Editing a nanobody against a Streptomyces barstar domain protein

The target is a barstar (barnase inhibitor) domain-containing protein from Streptomyces.

Target sequence: MLSLCSRHHEPVGIDVELHSARPARNWRKSRATLLQSSYGHGDALADAIGSLQLLGVPGRLTAVDLYGDALMNEQVAAVALGEIPALRQRCTDDRQLAALDDLARLLEQCASTPGSYLWFQGD

Starting nanobody, numbered sequentially rather than by an antibody scheme: QLQLVESGGGLVQAGGSLRLSCTASGSAFLMGWFRQGPGKEREFVASIGVRNGFKYYVDSVKGRFTISRDNAKNTLYLQMNSLKSEDTAVYYCAALTYSSNSPVVHWGKGTRVTVSS

In silico complex, binder last:
Amino acid sequence: MLSLCSRHHEPVGIDVELHSARPARNWRKSRATLLQSSYGHGDALADAIGSLQLLGVPGRLTAVDLYGDALMNEQVAAVALGEIPALRQRCTDDRQLAALDDLARLLEQCASTPGSYLWFQGD
Amino acid sequence: QLQLVESGGGLVQAGGSLRLSCTASGSAFLMGWFRQGPGKEREFVASIGVRNGFKYYVDSVKGRFTISRDNAKNTLYLQMNSLKSEDTAVYYCAALTYSSNSPVVHWGKGTRVTVSS
């Protein structure tokens, strides 16, 4: 039995969305600026970032609080994109690697889109 | 303050097995095991997501080591089978939390594992 209010149908972990401008605080209104998203990797992405935080790897990606929300503008996204190759080398699980590759795609698009934001939505 | 207390280390013959335990005083996002062998830097061994149970291993231990967690006891385990001399190390429990929106890693004091031939 499925419930629209049940959390077992919501993404687990962290989702990432690319927005054309700073997203509105109201979720419904925030849909107006949504450009792209990375859903379906939430657990693997959260585990990848968390594993790198556990390893003490410094950087913009590894500074994200995985229980909270974080916004990243295009300038920070450019710095974070540069961190991806080193982070990939520290991950050996295919699910983590796929999540990092999808995140890299969004980081690249954010970095090349003035005024855009990446929105990391944690658990 | 999150406290981590390891146990279960000791001397074991090559090919043997050993189970490490780590009891945590509170919740964490992710927990794991690291080890430091003689003259080497501390290296990652395995980790487990506290909520989702996803497990990650360094390649050299895959198929031989199993990380697990008892949520009710707030206790992390590392089952080490088919032990080799290169597994000789001090094993550290580690836990990831967030304080003021920043990641914080907590460490245990370690438990020594010696694998003899």

None of these binders was made or assayed, so every structure and outcome here is a prediction.

1. In the binder, Phe29 rests on target Ala46 and Leu66, Arg51 on target Tyr67 near the like-charged Arg7, and Asn101 on target Asp65. What follows from aspartate in place of Phe29, glycine in place of Arg51 and serine in place of Asn101? Prediction: The mutant ranks far worse than the starting design, which remains the running best. No reliable pose emerges. Losing two large contacting side chains probably outweighs any relief from charge repulsion.

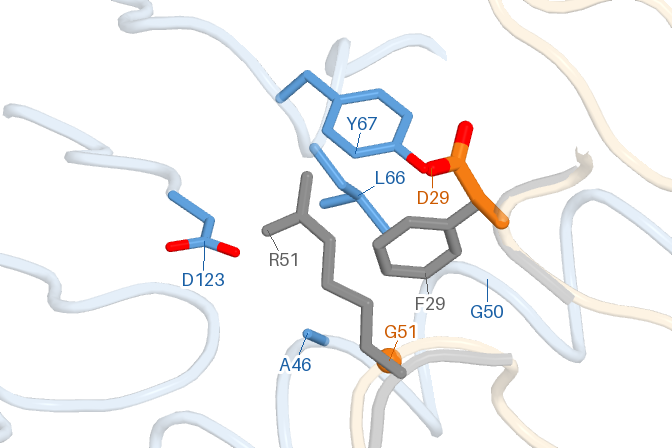
Aspartate 29 and glycine 51 on the earlier pose near target Ala46, Leu66 and Tyr67, with old side chains gray, new ones orange and target residues blue. These views use one predicted model apiece and draw its polar contacts as dashes; the discussion ignores those that don't recur across predictions.

2. Binder Leu30 lies against target Gly50, and binder Asn101 against target Asp65. What do arginine in place of Leu30 and glycine in place of Asn101 do? Prediction: Predicted binding is stronger, and both edits enter the running best. Arg30 forms a salt bridge with target Asp47 and leans on Leu54 in the same helix, while Gly101 only grazes target Ala63 and Asp65. The charge pair is a plausible reason, though neither edit is tested alone.

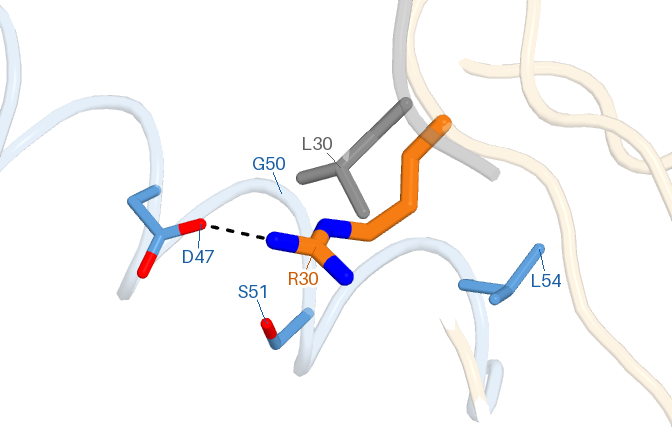
Arginine in place of Leu30, with target Asp47, Gly50, Ser51 and Leu54.

3. Binder Arg30 pairs with target Asp47, Gly101 skims target Ala63 and Asp65, and Pro103 sits on target Gln53 and Ala63. How does the binder fare with lysine in place of Arg30, valine in place of Gly101 and asparagine in place of Pro103? Prediction: It ranks far worse than the running best and cannot be placed with confidence. Lysine keeps the charge, so its different reach or a reshaped loop may be responsible.

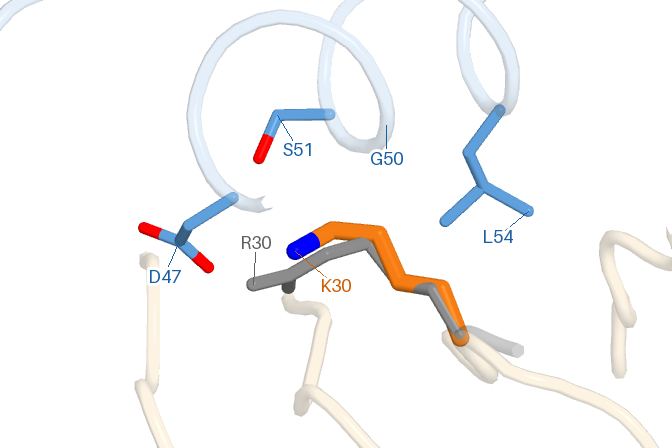
Lysine in place of Arg30, overlaid on the earlier pose near target Asp47 and Leu54.

4. Binder Phe29 now touches target Leu66 and Tyr67, Asn52 meets target Pro11, and Gly101 lies near target Asp65. What comes of proline in place of Phe29, aspartate in place of Asn52 and serine in place of Gly101? Prediction: The calculation strongly disfavors this mutant and leaves its pose uncertain. Proline removes an aromatic contact and restricts the backbone, while aspartate may be repelled by the target's acidic residues.

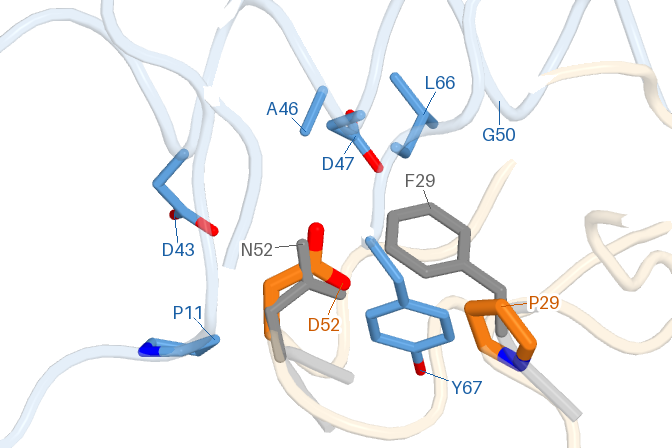
Aspartate 52 and proline 29 on the earlier pose, with target Pro11, Asp47 and Tyr67.

5. Binder Phe29 contacts target Leu66 and Tyr67, while binder Arg30 and Phe54 both engage target Asp47. What is the effect of tyrosine in place of Phe29, glutamate in place of Arg30 and tyrosine in place of Phe54? Prediction: The mutant is predicted to bind much more weakly, with no dependable structure. Charge reversal is the likeliest cause, since an acid replaces the salt bridge partner of target Asp47.

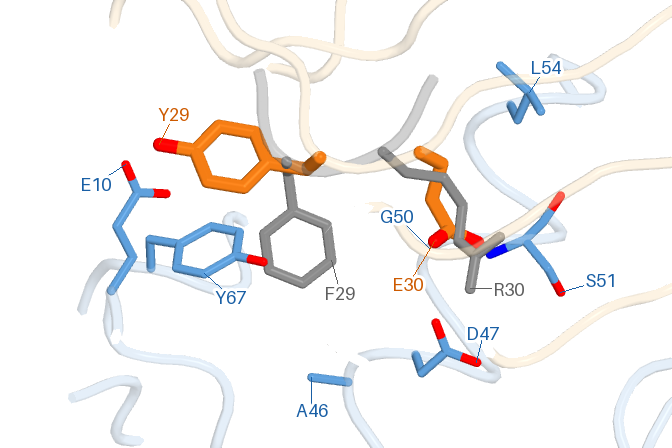
Glutamate 30 and tyrosine 29, with target Ala46, Asp47 and Tyr67.

6. Binder Phe29 lies on target Leu66 and Tyr67, whereas binder Thr97 has no lasting target contact. What about tyrosine in place of Phe29 and aspartate in place of Thr97? Prediction: The pair ranks far worse. Tyr29 keeps the ring contacts and adds a hydrogen bond to the backbone of target Ala46, but binder Tyr98 stops packing against target Gln53. Asp97 makes no steady contact and may disturb its own loop, although the tyrosine cannot be cleared of blame.

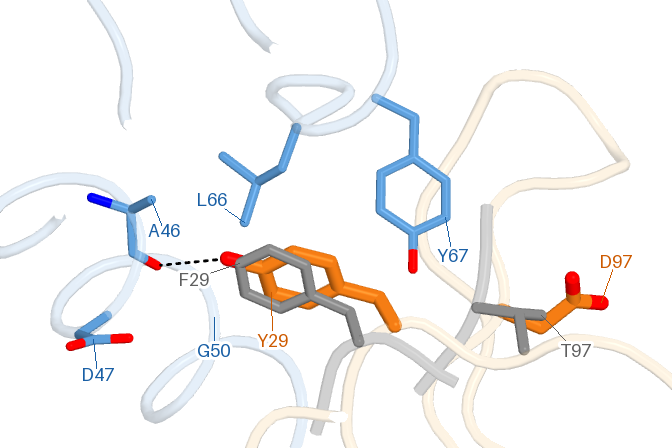
Tyrosine 29 and aspartate 97, with target Ala46, Leu66 and Tyr67.

7. Binder Leu96, Tyr98 and Pro103 all touch target Gln53, with Tyr98 hydrogen bonding to it and reaching target Asp65, Leu66 and Tyr67. What happens with histidine in place of Leu96, valine in place of Tyr98 and leucine in place of Pro103? Prediction: These edits are predicted to weaken binding greatly, and no convincing complex forms. Valine lacks the hydroxyl and reach of tyrosine, and the fit around target Gln53 is probably lost.

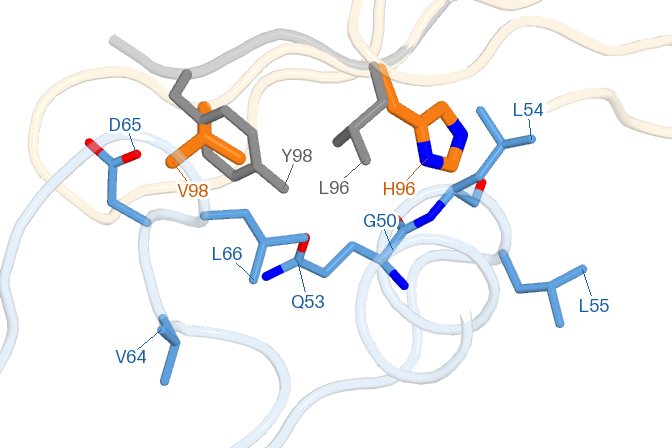
Valine 98 and histidine 96 on the earlier pose, with target Gly50, Gln53 and Asp65.

8. Binder Ser47 brushes target Leu54, Gly101 brushes target Ala63 and Asp65, and Pro103 rests on target Gln53 and Ala63. How do isoleucine in place of Ser47, arginine in place of Gly101 and phenylalanine in place of Pro103 perform? Prediction: Predicted binding is far weaker, and the pose is unresolved. Glycine and proline often shape turns, so bulky replacements could distort this binder loop.

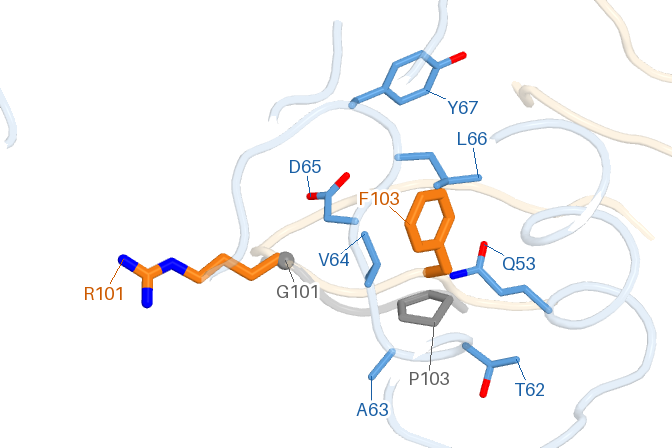
Phenylalanine 103 and arginine 101 on the earlier pose, with target Gln53, Ala63 and Asp65.

9. Binder Ala28 and Ser47 lightly touch target Tyr67 and Leu54, respectively, and Arg30 pairs with target Asp47. What results from tryptophan in place of Ala28, serine in place of Arg30 and isoleucine in place of Ser47? Prediction: The mutant ranks worse than the running best. Trp28 gains a backbone hydrogen bond with target Tyr67, Ile47 covers target Ser51, Leu54 and Leu55, and binder Phe29 and Phe54 add packing. Ser30 hardly reaches the target helix, however, and the gains apparently do not repay the lost salt bridge.

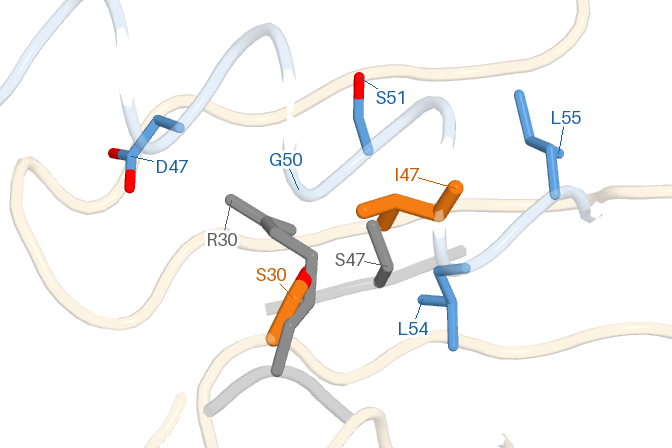
Serine 30 and isoleucine 47, with target Asp47, Ser51, Leu54 and Leu55.

10. Binder Phe54 leans on target Asp47, and binder Ser99 has no regular partner on the target. What changes with tyrosine in place of Phe54 and glutamate in place of Ser99? Prediction: Predicted binding is about the same, and neither edit is kept. Tyr54 touches target Arg95 as well as Asp47, while Glu99 still finds no partner. The extra contact seems to be worth little in this setting.

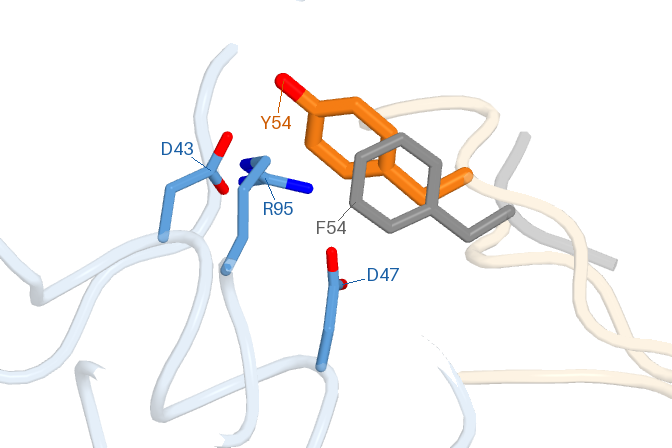
Tyrosine in place of Phe54, with target Asp43, Asp47 and Arg95.

11. Binder Asn52 touches target Pro11, Tyr56 hydrogen bonds to target Gln96, and Leu96 covers target Gly50 and Gln53. What follows from arginine in place of Asn52, phenylalanine in place of Tyr56 and tryptophan in place of Leu96? Prediction: The mutant is heavily disfavored by the calculation and has no trustworthy pose. Phenylalanine lacks the bonding hydroxyl, and tryptophan may be too large to lie against the target helix.

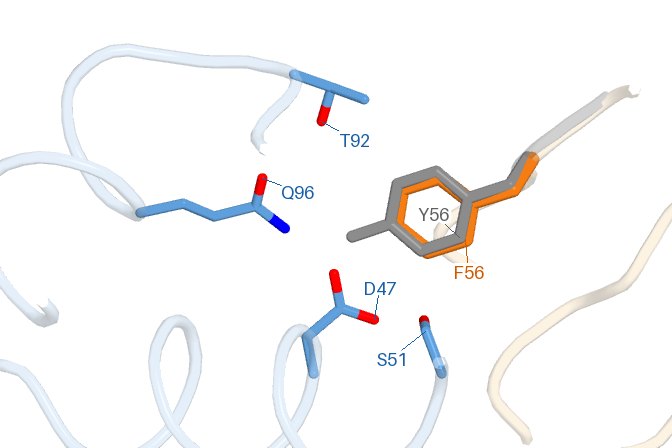
Phenylalanine in place of Tyr56 on the earlier pose, with target Asp47, Ser51, Thr92 and Gln96.

12. Binder Asn52 meets target Pro11, and binder Pro103 meets target Gln53 and Ala63. Where does a mutant with histidine in place of Asn52 and valine in place of Pro103 rank? Prediction: It ranks far worse, without a settled binding mode. Valine is close to proline in size, so lost backbone rigidity could matter, but the bulkier histidine could equally be at fault.

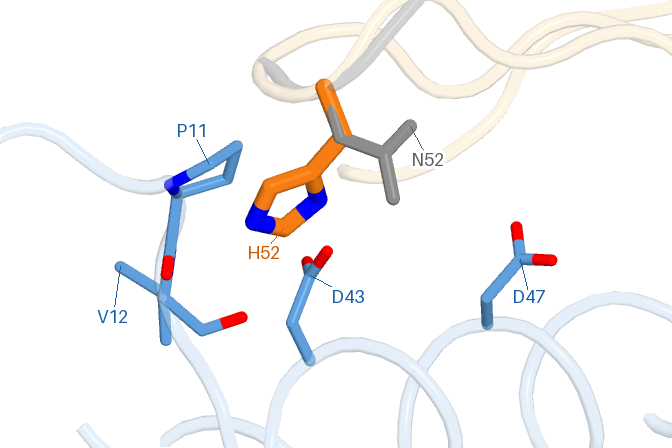
Histidine in place of Asn52 on the earlier pose, with target Pro11, Val12 and Asp43.

13. Binder Phe29 contacts target Leu66 and Tyr67, Leu96 contacts target Gly50 and Gln53, and Val105 contacts target Leu54. What do arginine in place of Phe29, isoleucine in place of Leu96 and isoleucine in place of Val105 do? Prediction: They are predicted to weaken binding sharply, leaving the interface undefined. Arginine puts a charge where a ring packed, and the isoleucines, though still hydrophobic, may fit the helix poorly.

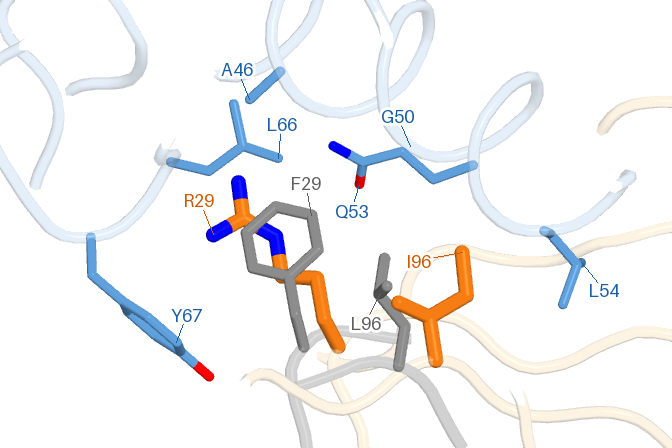
Arginine 29 and isoleucine 96, with target Gly50, Gln53, Leu66 and Tyr67.

14. Binder Arg30 pairs with target Asp47, Asn52 touches target Pro11, and Phe54 rests on target Asp47. What comes of asparagine in place of Arg30, glycine in place of Asn52 and tyrosine in place of Phe54? Prediction: The mutant is predicted to bind far more tightly and becomes the running best. Asn30 hydrogen bonds to the backbone of target Asp47 and sits on Gly50. Tyr54 nestles among target Ala44, Asp47, Asp93 and Gln96, hydrogen bonding to Asp93. Elsewhere in the binder, Val50 gains a backbone hydrogen bond with target Asp47, Arg51 moves its salt bridge from target Asp123 to Asp43, and Tyr56 reaches target Arg90, while Phe29 and Tyr98 release target Leu66. Tyr54 brought no gain in mutant 10, so the smaller residues at 30 and 52 may let it and its neighbors seat more closely.

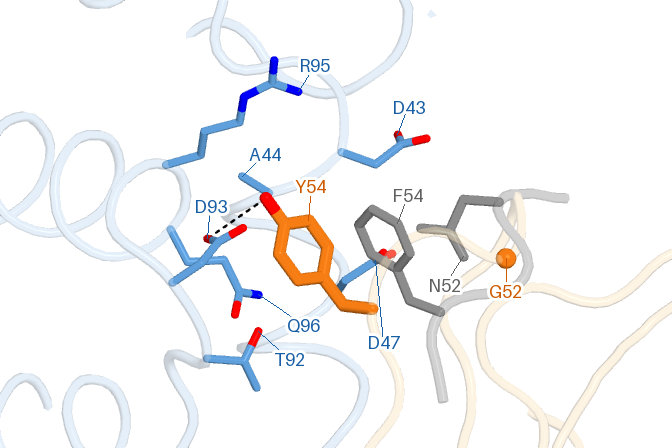
Tyrosine 54 and glycine 52, with target Ala44, Asp47, Asp93 and Gln96.

15. Binder Gly49 just reaches target Asp47, and binder Gly101 now shares a backbone-to-backbone hydrogen bond with target Asp65. What is the effect of histidine in place of Gly49 and lysine in place of Gly101? Prediction: The mutant ranks far worse than the new running best. Lys101 keeps the backbone bond, and His49 touches target Asp43 and Asp47 and hydrogen bonds to Tyr67. Binder Arg51 regains target Asp123 and Tyr56 bonds to target Asp47, but binder Asn30 and Val50 both lose their hydrogen bonds to that aspartate. Histidine may wedge apart contacts worth more than those it adds.

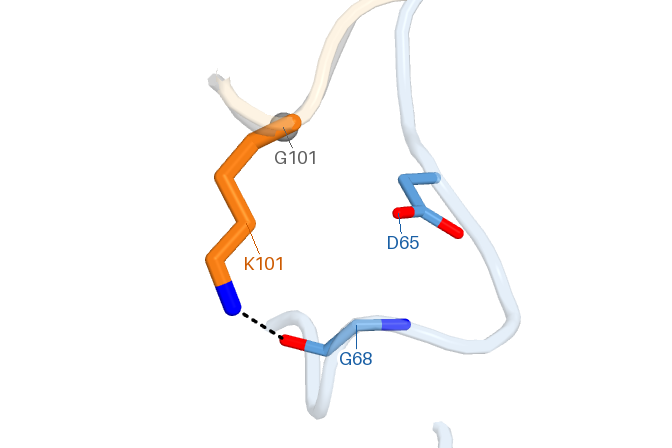
Lysine in place of Gly101, with target Asp65 and Gly68.

16. Binder Met31 and Gly32 graze target Leu54, and binder Leu96 lies on target Gly50 and Gln53. What happens with tryptophan in place of Met31, methionine in place of Gly32 and arginine in place of Leu96? Prediction: Predicted binding is much weaker, and no credible pose is found. All three edits add bulk near the target helix, and arginine may also bury an unpaired charge.

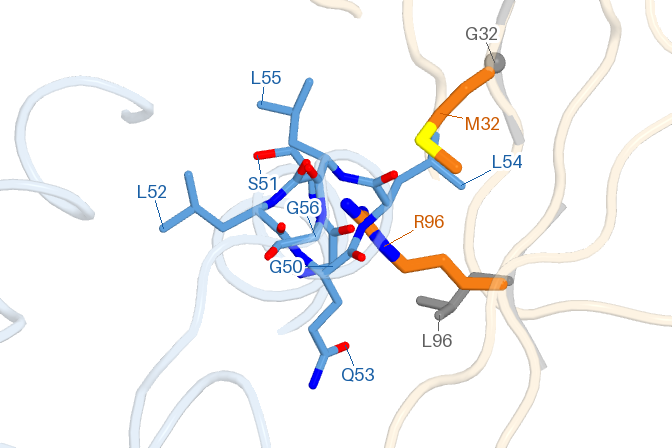
Arginine 96 and methionine 32 on the earlier pose, with target Gly50, Gln53 and Leu54.

17. Binder Phe29 touches target Tyr67, Asn30 bonds to the backbone of target Asp47, and binder Gly49 skims that same aspartate. How do tyrosine in place of Phe29, arginine in place of Asn30 and arginine in place of Gly49 fare? Prediction: The calculation strongly disfavors them and gives no clear placement. Arg30 served in an earlier design, but two arginines probably crowd this rearranged interface despite their complementary charge.

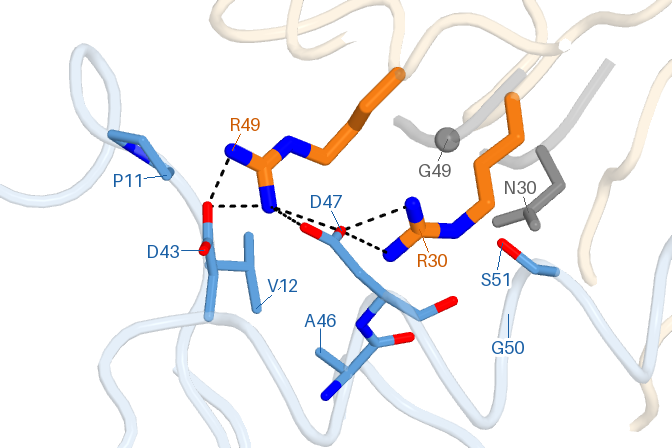
Arginines 30 and 49, with target Asp43, Asp47 and Gly50.

The best design overall is mutant 14, which ranks far better than the start and has a confidently predicted interface. It carries asparagine in place of Leu30, glycine in place of Asn52, tyrosine in place of Phe54 and glycine in place of Asn101.

Final sequence: QLQLVESGGGLVQAGGSLRLSCTASGSAFNMGWFRQGPGKEREFVASIGVRGGYKYYVDSVKGRFTISRDNAKNTLYLQMNSLKSEDTAVYYCAALTYSSGSPVVHWGKGTRVTVSS

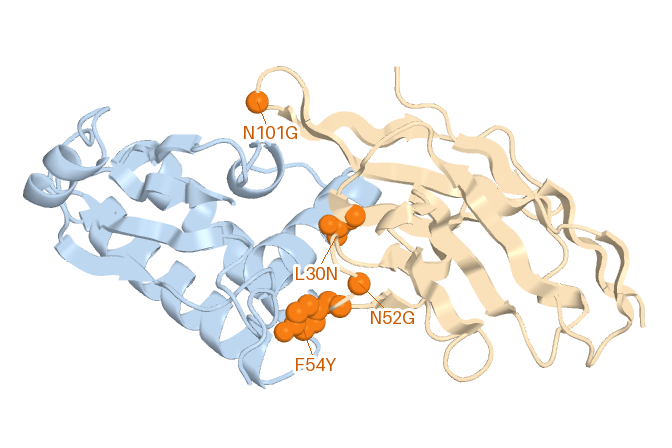
The final complex, with the target pale blue, the binder pale orange and side chains that differ from the start as orange spheres.

The predictions favor a binder that covers the target helix from Ala44 to Leu55 and matches its changing chemistry. The leucine end suits hydrophobic side chains, with binder Phe34, Phe44 and Val105 against target Leu54 and Leu55. Binder Leu96, Tyr98 and Pro103 enclose target Gln53, with the tyrosine supplying a hydrogen bond.

At the acidic end, the predictions favor closely fitted polar groups: binder Asn30 and the Val50 backbone at target Asp47, and a positive Arg51 at target Asp43, with a small residue at binder position 52. On the flanks, binder Tyr54 and Tyr56 offer rings and hydrogen bonds to the target stretch from Arg90 to Gln96, Phe29 lays a ring on target Tyr67, and Gly101 bonds to the backbone of target Asp65.

The calculation disfavors mutants that add bulk at binder position 49, put an acid at 30, or replace Phe29, Leu96, Gly101 or Pro103. Those edits always come with others, so each warning is an inference. Extra contacts alone do not ensure stronger predicted binding, especially when they cost the bonds to target Asp47.